# Shaping a minibinder against the toxin RelE

The binder covers a patch of strands, with neighboring loops and helical turns, on the addiction module toxin RelE. It is a helical minibinder of 63 residues that meets this surface mainly through its second helix. Every structure and effect described here is predicted, and none rests on a measurement.

Target sequence: MRVIAVSTLRDFWAKHPQAETPLRAWYADASRAVWKTPADIKAAHRNASFVGSNRVVFNIKGNDYRLIVAVHYNRGMMYIRFVGTHAEYDALDAGKV

Starting binder: MKKAVEKALEKAKKYTSNPKELLDYTHSTLDDYADENGLSNDEFQELISYFYEEYGKEILEQQ

Modelled complex:
């Protein structure tokens, strides 16, 4: 999948150094993947949550961080809409980002 | 095209003031718009080209 943008992840782990390794791992996996359906994502990431029509929430480093992406399966595109701590995630509506 | 782009950019400004993030977030929202309105890939590319051509320089100049 084409992921936009790695700079958003870099900005986050500059402030949260323990997020770097797991976010790099996620980015590498997602960049190499060919996910054509939600089932493909669920097979690779069993704890992923699906919100609305095309939002996916990934757990990063167990329960520490949340990553919300917009997934366009027809164009092979993923857009990072949010990355933050669990507490920051709880304060927002994932279907609205 | 103009109204769709301005609405998407307005939404992006609620989340960030960083020019590069404004471009990325607006691009993402226009992809959602294209799916919601049944745009072809050609129509989507035209919409994205319009966005970058008409708004890209102005956004990058906002510091």
């Amino acid at each position: 999948m084409r992921v936009i943008a790695v700079s958003t992840l870099r900005d986050f782990w500059a402030k949260h150094p323990q997020a770097e390794t797991p976010l790099r791992a996620w980015y590498a996996d997602a960049s190499r993947a060919v996910w054509k359906t939600p089932a493909d994502i669920k097979a690779a990431h069993r704890n992923a949550s699906f919100v609305g029509s095309n939002r996916v929430v990934f757990n990063i480093k167990g329960n520490d961080y949340r990553l919300i992406v917009a997934v366009h399966y027809n164009r092979g595109m993923m857009y990072i809409r949010f990355v933050g701590t669990h507490a920051e995630y709880d304060a927002l509506d994932a279907g609205k980002v | 095209m103009k109204k769709a782009v301005e609405k998407a950019l307005e939404k992006a400004k609620k989340y960030t003031s960083n020019p590069k993030e404004l471009l990325d977030y607006t691009h993402s929202t226009l992809d959602d718009y294209a799916d919601e309105n049944g745009l072809s890939n050609d129509e989507f590319q035209e919409l994205i080209s319009y966005f970058y051509e008409e708004y890209g320089k102005e956004i990058l100049e906002q510091q």

Each variant carries one or two swaps in the binder and is compared with the working design, the best one so far.

## 1. What does D32H do in the second helix?

D32H underperforms badly in silico. The binder's Asp32 forms a salt bridge with target Arg55 and hydrogen bonds with target Asn54 and His72. Histidine lacks the negative charge that probably anchors this network, and the variant cannot be placed reliably on RelE.

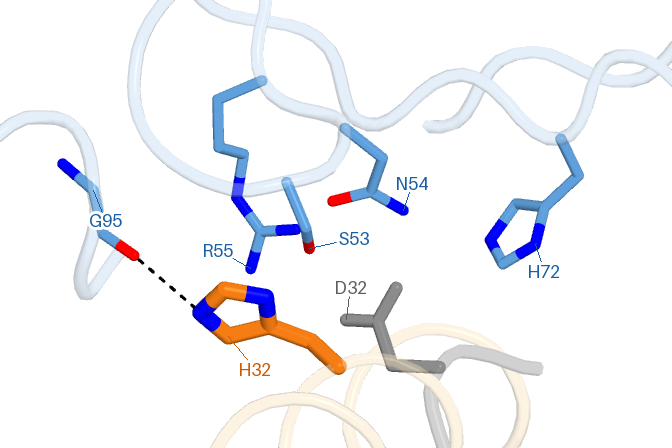
D32H near target Asn54, Arg55 and His72, with the old side chain gray, the new one orange and target residues blue. Here and below, any dashes link polar atoms that lie close in one sampled model; some don't hold up in repeat predictions, and the text doesn't count them.

## 2. How does D35R fare, one turn along?

D35R is expected to hurt. Binder Asp35 pairs with target Arg75 and hydrogen bonds to target His72 and Asn74. An arginine here would plausibly repel that former salt-bridge partner, though the variant's position is uncertain.

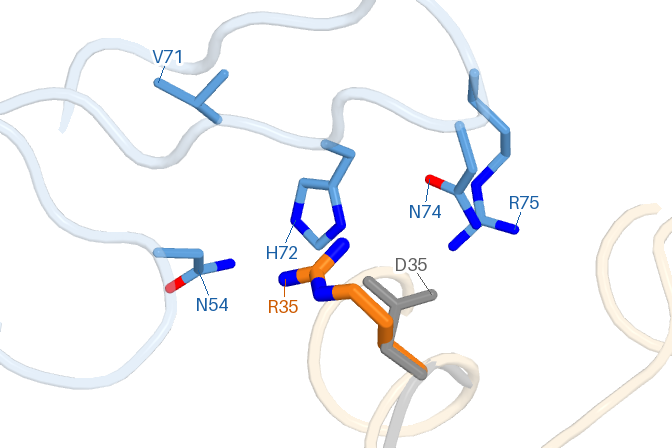
D35R laid onto the earlier design's pose, near target His72, Asn74 and Arg75.

## 3. What comes of the aromatic swap D31Y?

Predicted affinity falls with D31Y. Binder Asp31, also in the second helix, rests against target His72 and Tyr79, hydrogen bonds to both and pairs with target Arg75. A neutral ring may be too bulky here, but no dependable pose emerges to check this.

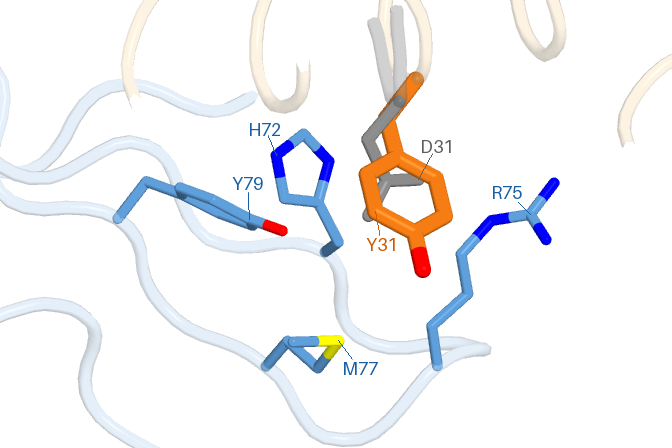
D31Y beside target His72, Arg75 and Tyr79.

## 4. How does D32E compare?

D32E lowers predicted affinity sharply and leaves the binding arrangement unresolved. Glutamate keeps the charge but adds a carbon, which suggests that the bonds to target Asn54, Arg55 and His72 depend on aspartate's exact reach.

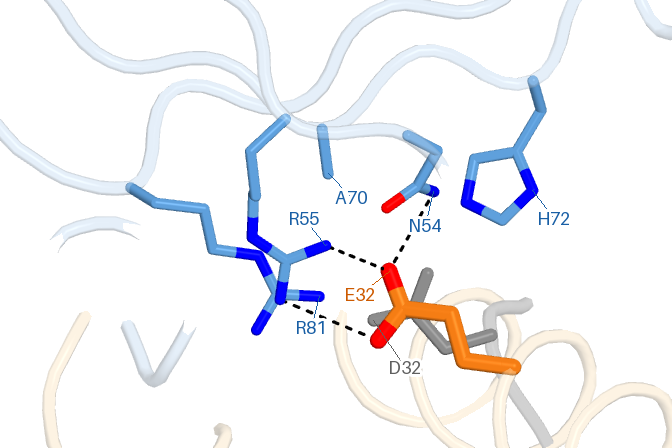
D32E with target Asn54, Arg55 and His72.

## 5. What happens when H27W enlarges a ring?

H27W underperforms by a wide margin in silico. Binder His27, midway along the second helix, leans on target Tyr79. Tryptophan may be harder to accommodate, though without a trustworthy model of the complex the cause stays open.

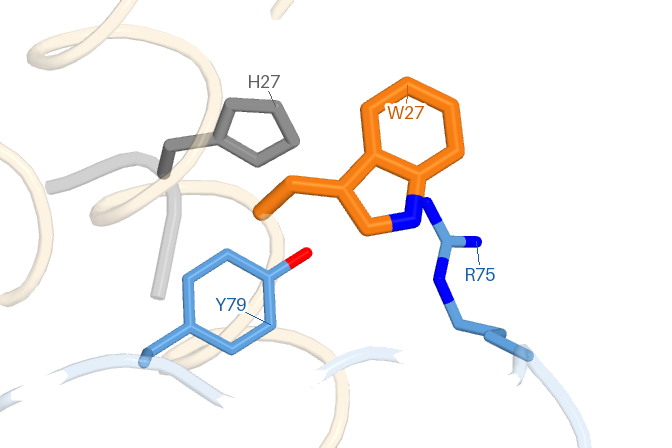
H27W near target Arg75 and Tyr79.

## 6. What does D31V bring?

D31V is expected to hurt, and the variant finds no clear placement. Valine cannot make aspartate's polar bonds to target His72, Arg75 and Tyr79. It also branches next to the backbone, a shape that helices generally disfavor and that may fit poorly here.

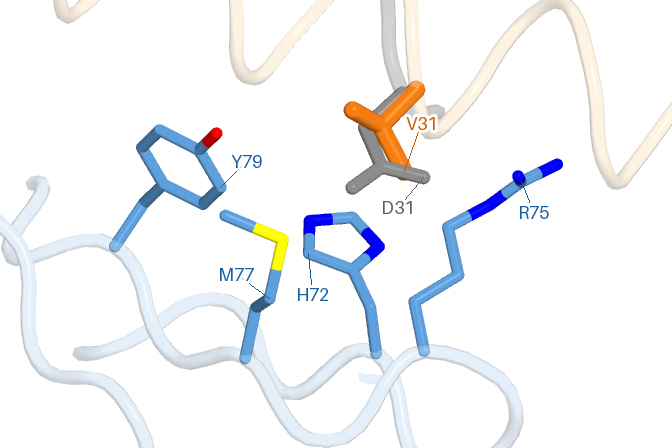
D31V among target His72, Arg75 and Tyr79.

## 7. How does the hydrophobic swap S28I perform?

Predicted affinity drops steeply with S28I. Binder Ser28 nestles against target Tyr79 and Arg81, hydrogen bonding to the latter. Isoleucine removes the hydroxyl and probably crowds this spot, although its own contacts cannot be read with confidence.

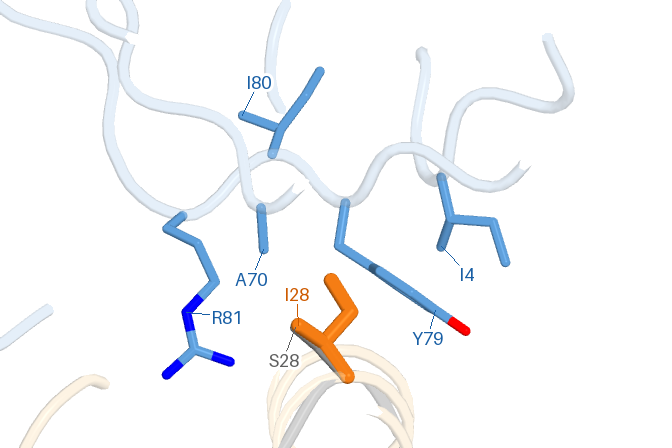
S28I laid onto the earlier design's pose, near target Tyr79, Ile80 and Arg81.

## 8. What follows from the charge reversal E21R?

E21R far outperforms the start in silico and becomes the working design. Binder Glu21, early in the second helix, lies near the equally negative target Asp11. Arginine instead rests on target Thr8 and hydrogen bonds to the backbone of target Ile80 and Arg81, while binder Lys11 gains a bond to the backbone of target Lys96. Relieved repulsion and new bonds probably both contribute.

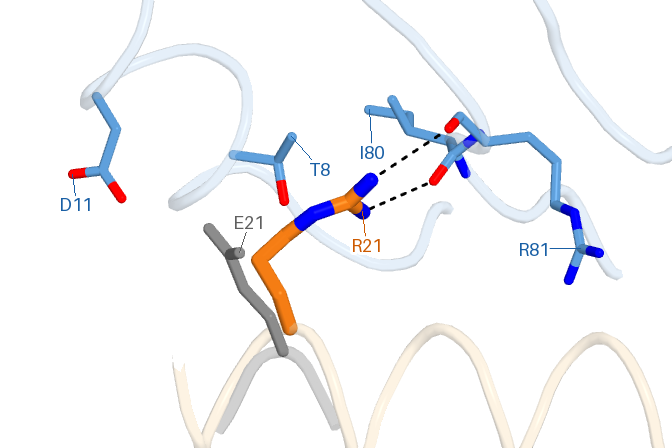
E21R with target Thr8, Asp11, Ile80 and Arg81.

## 9. What do K11H and D24R do together?

K11H with D24R is expected to hurt greatly. In the first helix, histidine keeps the bond to target Lys96 and removes a positive charge near target Arg55 and Arg81. Binder position 24 shifts its contact from target Ile4 to Ala5. Meanwhile binder Arg21 pairs with target Asp11 and leaves target Thr8, Ile80 and Arg81. That rearrangement may be costly, but neither swap can be blamed alone.

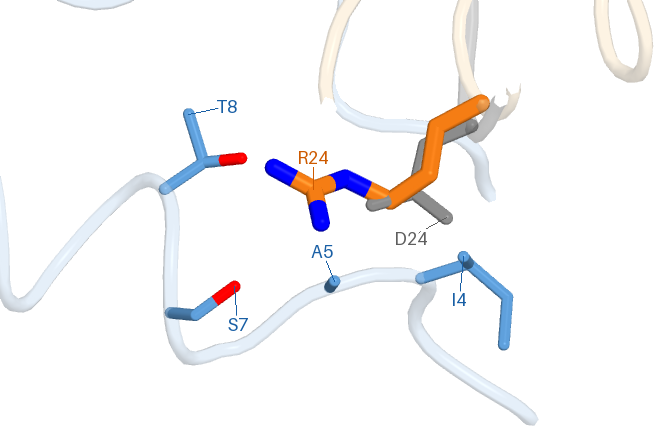
D24R near target Ile4, Ala5 and Thr8.

## 10. How does the shorter side chain of R21V fare?

R21V underperforms in silico. Valine only grazes target Thr8 and cannot replace arginine's hydrogen bonds to the target backbone. Arginine therefore seems to offer more than the mere absence of a negative charge.

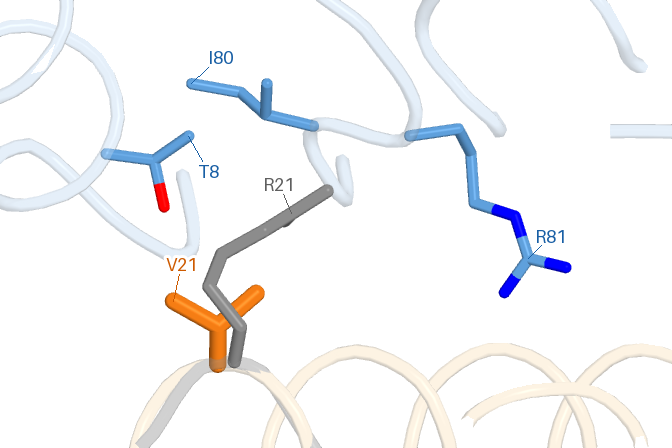
R21V beside target Thr8, Ile80 and Arg81.

## 11. What about T29E combined with D31A?

Predicted affinity rises with T29E and D31A, and both are carried forward. Binder Glu29 replaces threonine's hydrogen bond to target Arg81 with a salt bridge. Binder Ala31 gives up aspartate's polar bonds but still touches target His72 and Tyr79, so those bonds appear dispensable in this pairing.

Elsewhere, binder Arg21 gains hydrogen bonds to target Ser7 and Thr8, and binder Lys11 loses both its backbone bond and its proximity to the target's arginines. The credit cannot be divided between the swaps.

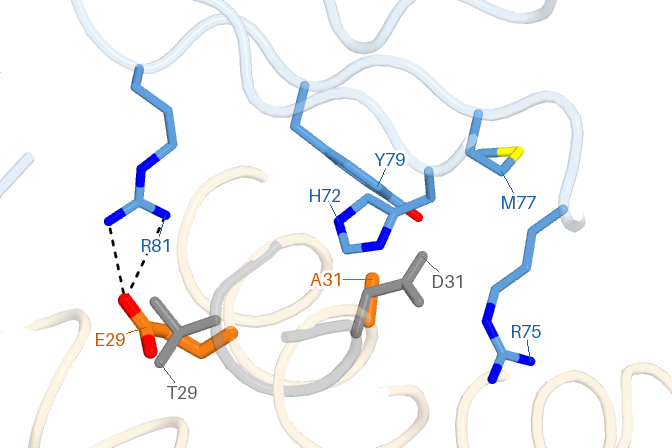
T29E and D31A with target His72, Arg75, Tyr79 and Arg81.

## 12. Where do K20L and S28E lead?

K20L with S28E brings a large fall in predicted affinity. Binder Lys20 merely brushes target Ser7, and leucine makes no lasting contact. Binder Glu28 gains salt bridges to target Arg55 and Arg81, while binder His27 loses a hydrogen bond to target Tyr79. The contacts do not readily explain so large a loss, though glutamate may be too long for serine's place.

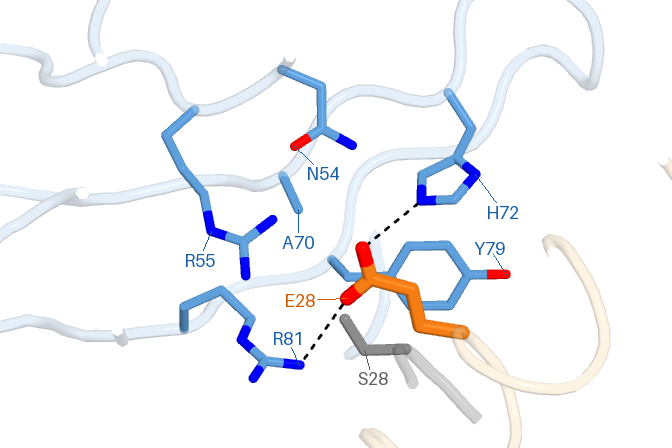
S28E among target Arg55, His72, Tyr79 and Arg81.

## 13. What is the effect of Y25L?

Y25L is expected to help and joins the working design. Leucine, in the second helix, still lies against target Arg81 but lacks tyrosine's hydrogen bond to that residue's backbone. Binder Arg21 trades its bonds to target Ser7 and Thr8 for the backbone of target Ile80 and Arg81, perhaps because the smaller neighbor gives it access.

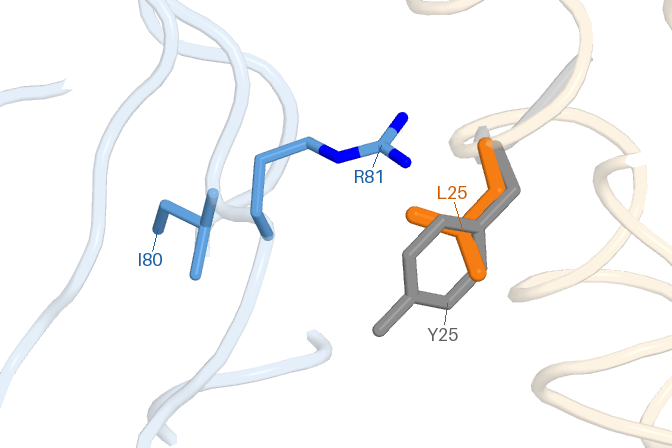
Y25L next to target Ile80 and Arg81.

## 14. What does A31T change?

A31T underperforms heavily in silico. Threonine keeps the contacts with target His72 and Tyr79 and adds a hydrogen bond to the latter, but binder Asn41, in the third helix, loses its bonds to target Asn74 and Arg75. As with valine, branching near the backbone may disturb the fit.

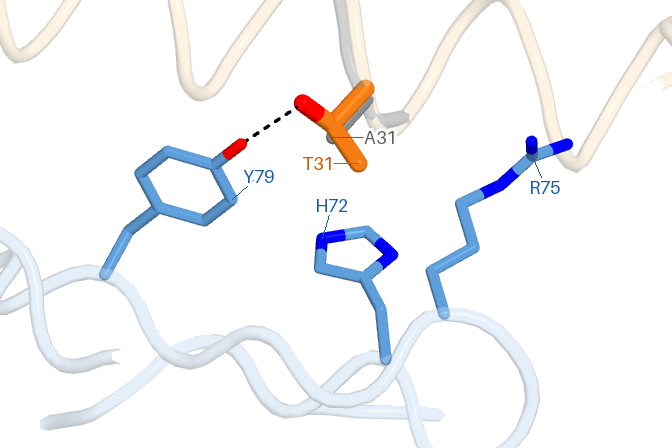
A31T with target His72, Arg75 and Tyr79.

## 15. How do the adjacent swaps H27G and S28D perform?

Together, H27G and S28D lower predicted affinity greatly. Glycine removes the ring lying against target Tyr79 and may loosen the helix. Binder Asp28 forms a salt bridge with target Arg81 as binder Glu29 loses its own, suggesting that the acids compete. Either swap could be responsible.

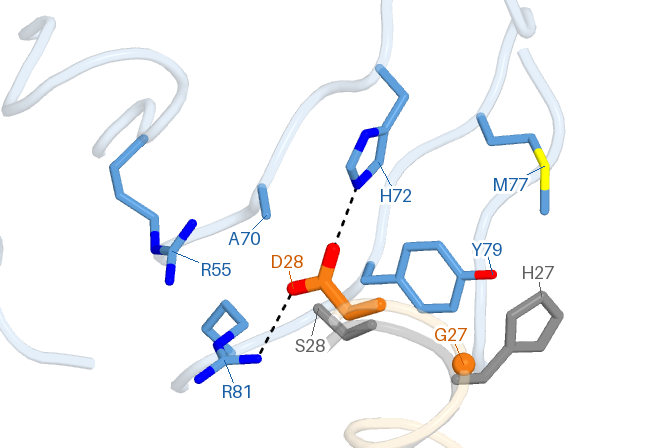
H27G and S28D near target His72, Tyr79 and Arg81.

## 16. What results from N18D with R21E?

The N18D and R21E pair is expected to hurt. Binder position 18, in a loop, has no stable target contact in either form. Binder Glu21 forfeits arginine's backbone bonds and again sits near target Asp11, making it the likelier cause given variant 8.

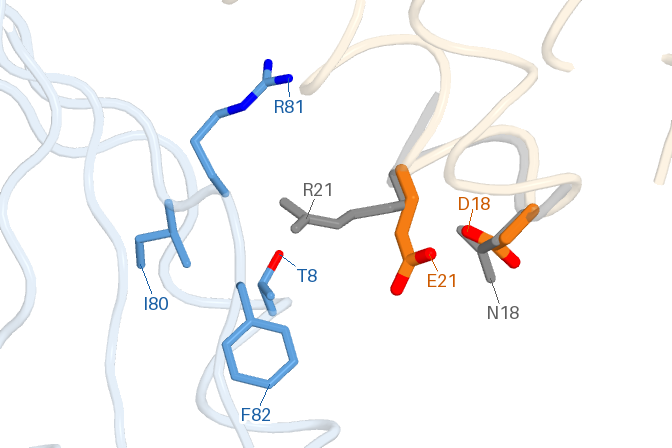
N18D and R21E, with target Thr8, Ile80 and Arg81.

## 17. How does L25M compare?

Predicted affinity holds about level with L25M, so leucine stays. Methionine lies against target Arg81 much as leucine does, and binder Arg21 adds a hydrogen bond to target Thr8 without evident benefit. Either medium-sized hydrophobic side chain seems to serve.

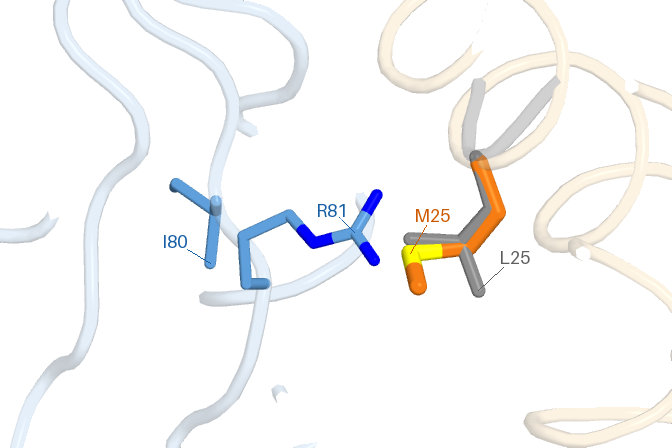
L25M beside target Ile80 and Arg81.

## 18. What does H27W do in the present working design?

H27W again underperforms in silico. This time tryptophan has a defined place, spreading over target Arg2, Ile4, Met77 and Tyr79 and keeping histidine's hydrogen bond to the last. Binder Asn41 loses its bond to the backbone of target Asn74, so the larger ring may unsettle the interface elsewhere.

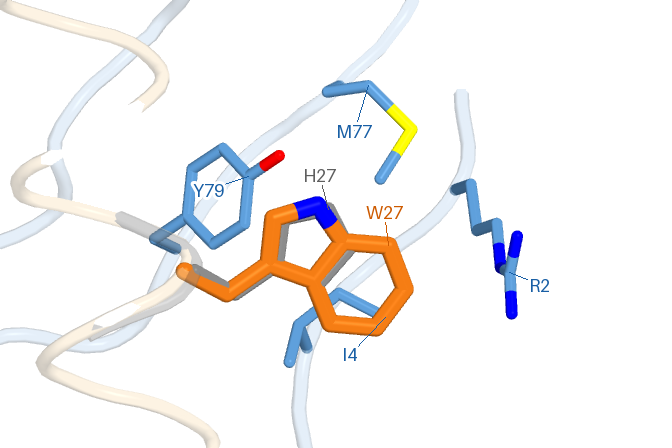
H27W with target Arg2, Ile4, Met77 and Tyr79.

## What does RelE want from a binder?

The best design overall carries E21R, Y25L, T29E and D31A, and it far outperforms the start in silico.

Final binder: MKKAVEKALEKAKKYTSNPKRLLDLTHSELADYADENGLSNDEFQELISYFYEEYGKEILEQQ

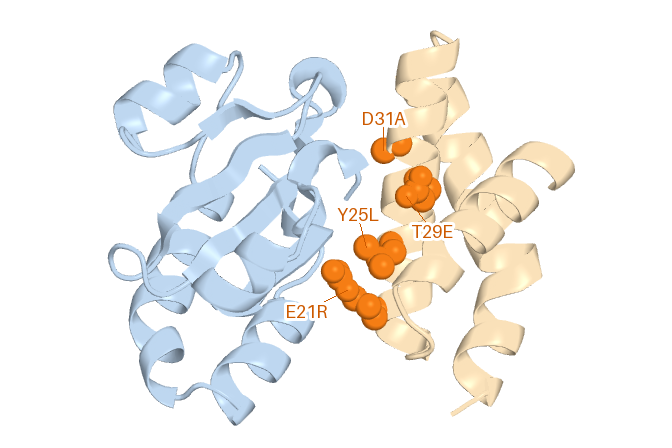
The final complex, with RelE pale blue, the binder pale orange and side chains that differ from the start as orange spheres.

The predictions favor a helix that presents acids to the target's arginines: binder Asp32 to Arg55, Asp35 to Arg75 and Glu29 to Arg81, although the evidence for Glu29 comes only alongside Ala31. They also favor arginine at binder position 21, where it reaches the target backbone, and leucine or methionine at 25. From the third helix, binder Asn41 and Phe44 add contacts with target Arg75.

Around target Tyr79, the predictions prefer the binder's modestly sized His27, Ser28 and Ala31. They argue against tryptophan at 27, isoleucine at 28, and bulky or branched residues at 31, and acids at 28 fare poorly in both pairs tried. Other choices to avoid are glutamate or valine at 21, arginine at 35, and histidine or even glutamate at 32. Added local contacts do not ensure higher predicted affinity, especially when bonds elsewhere are lost.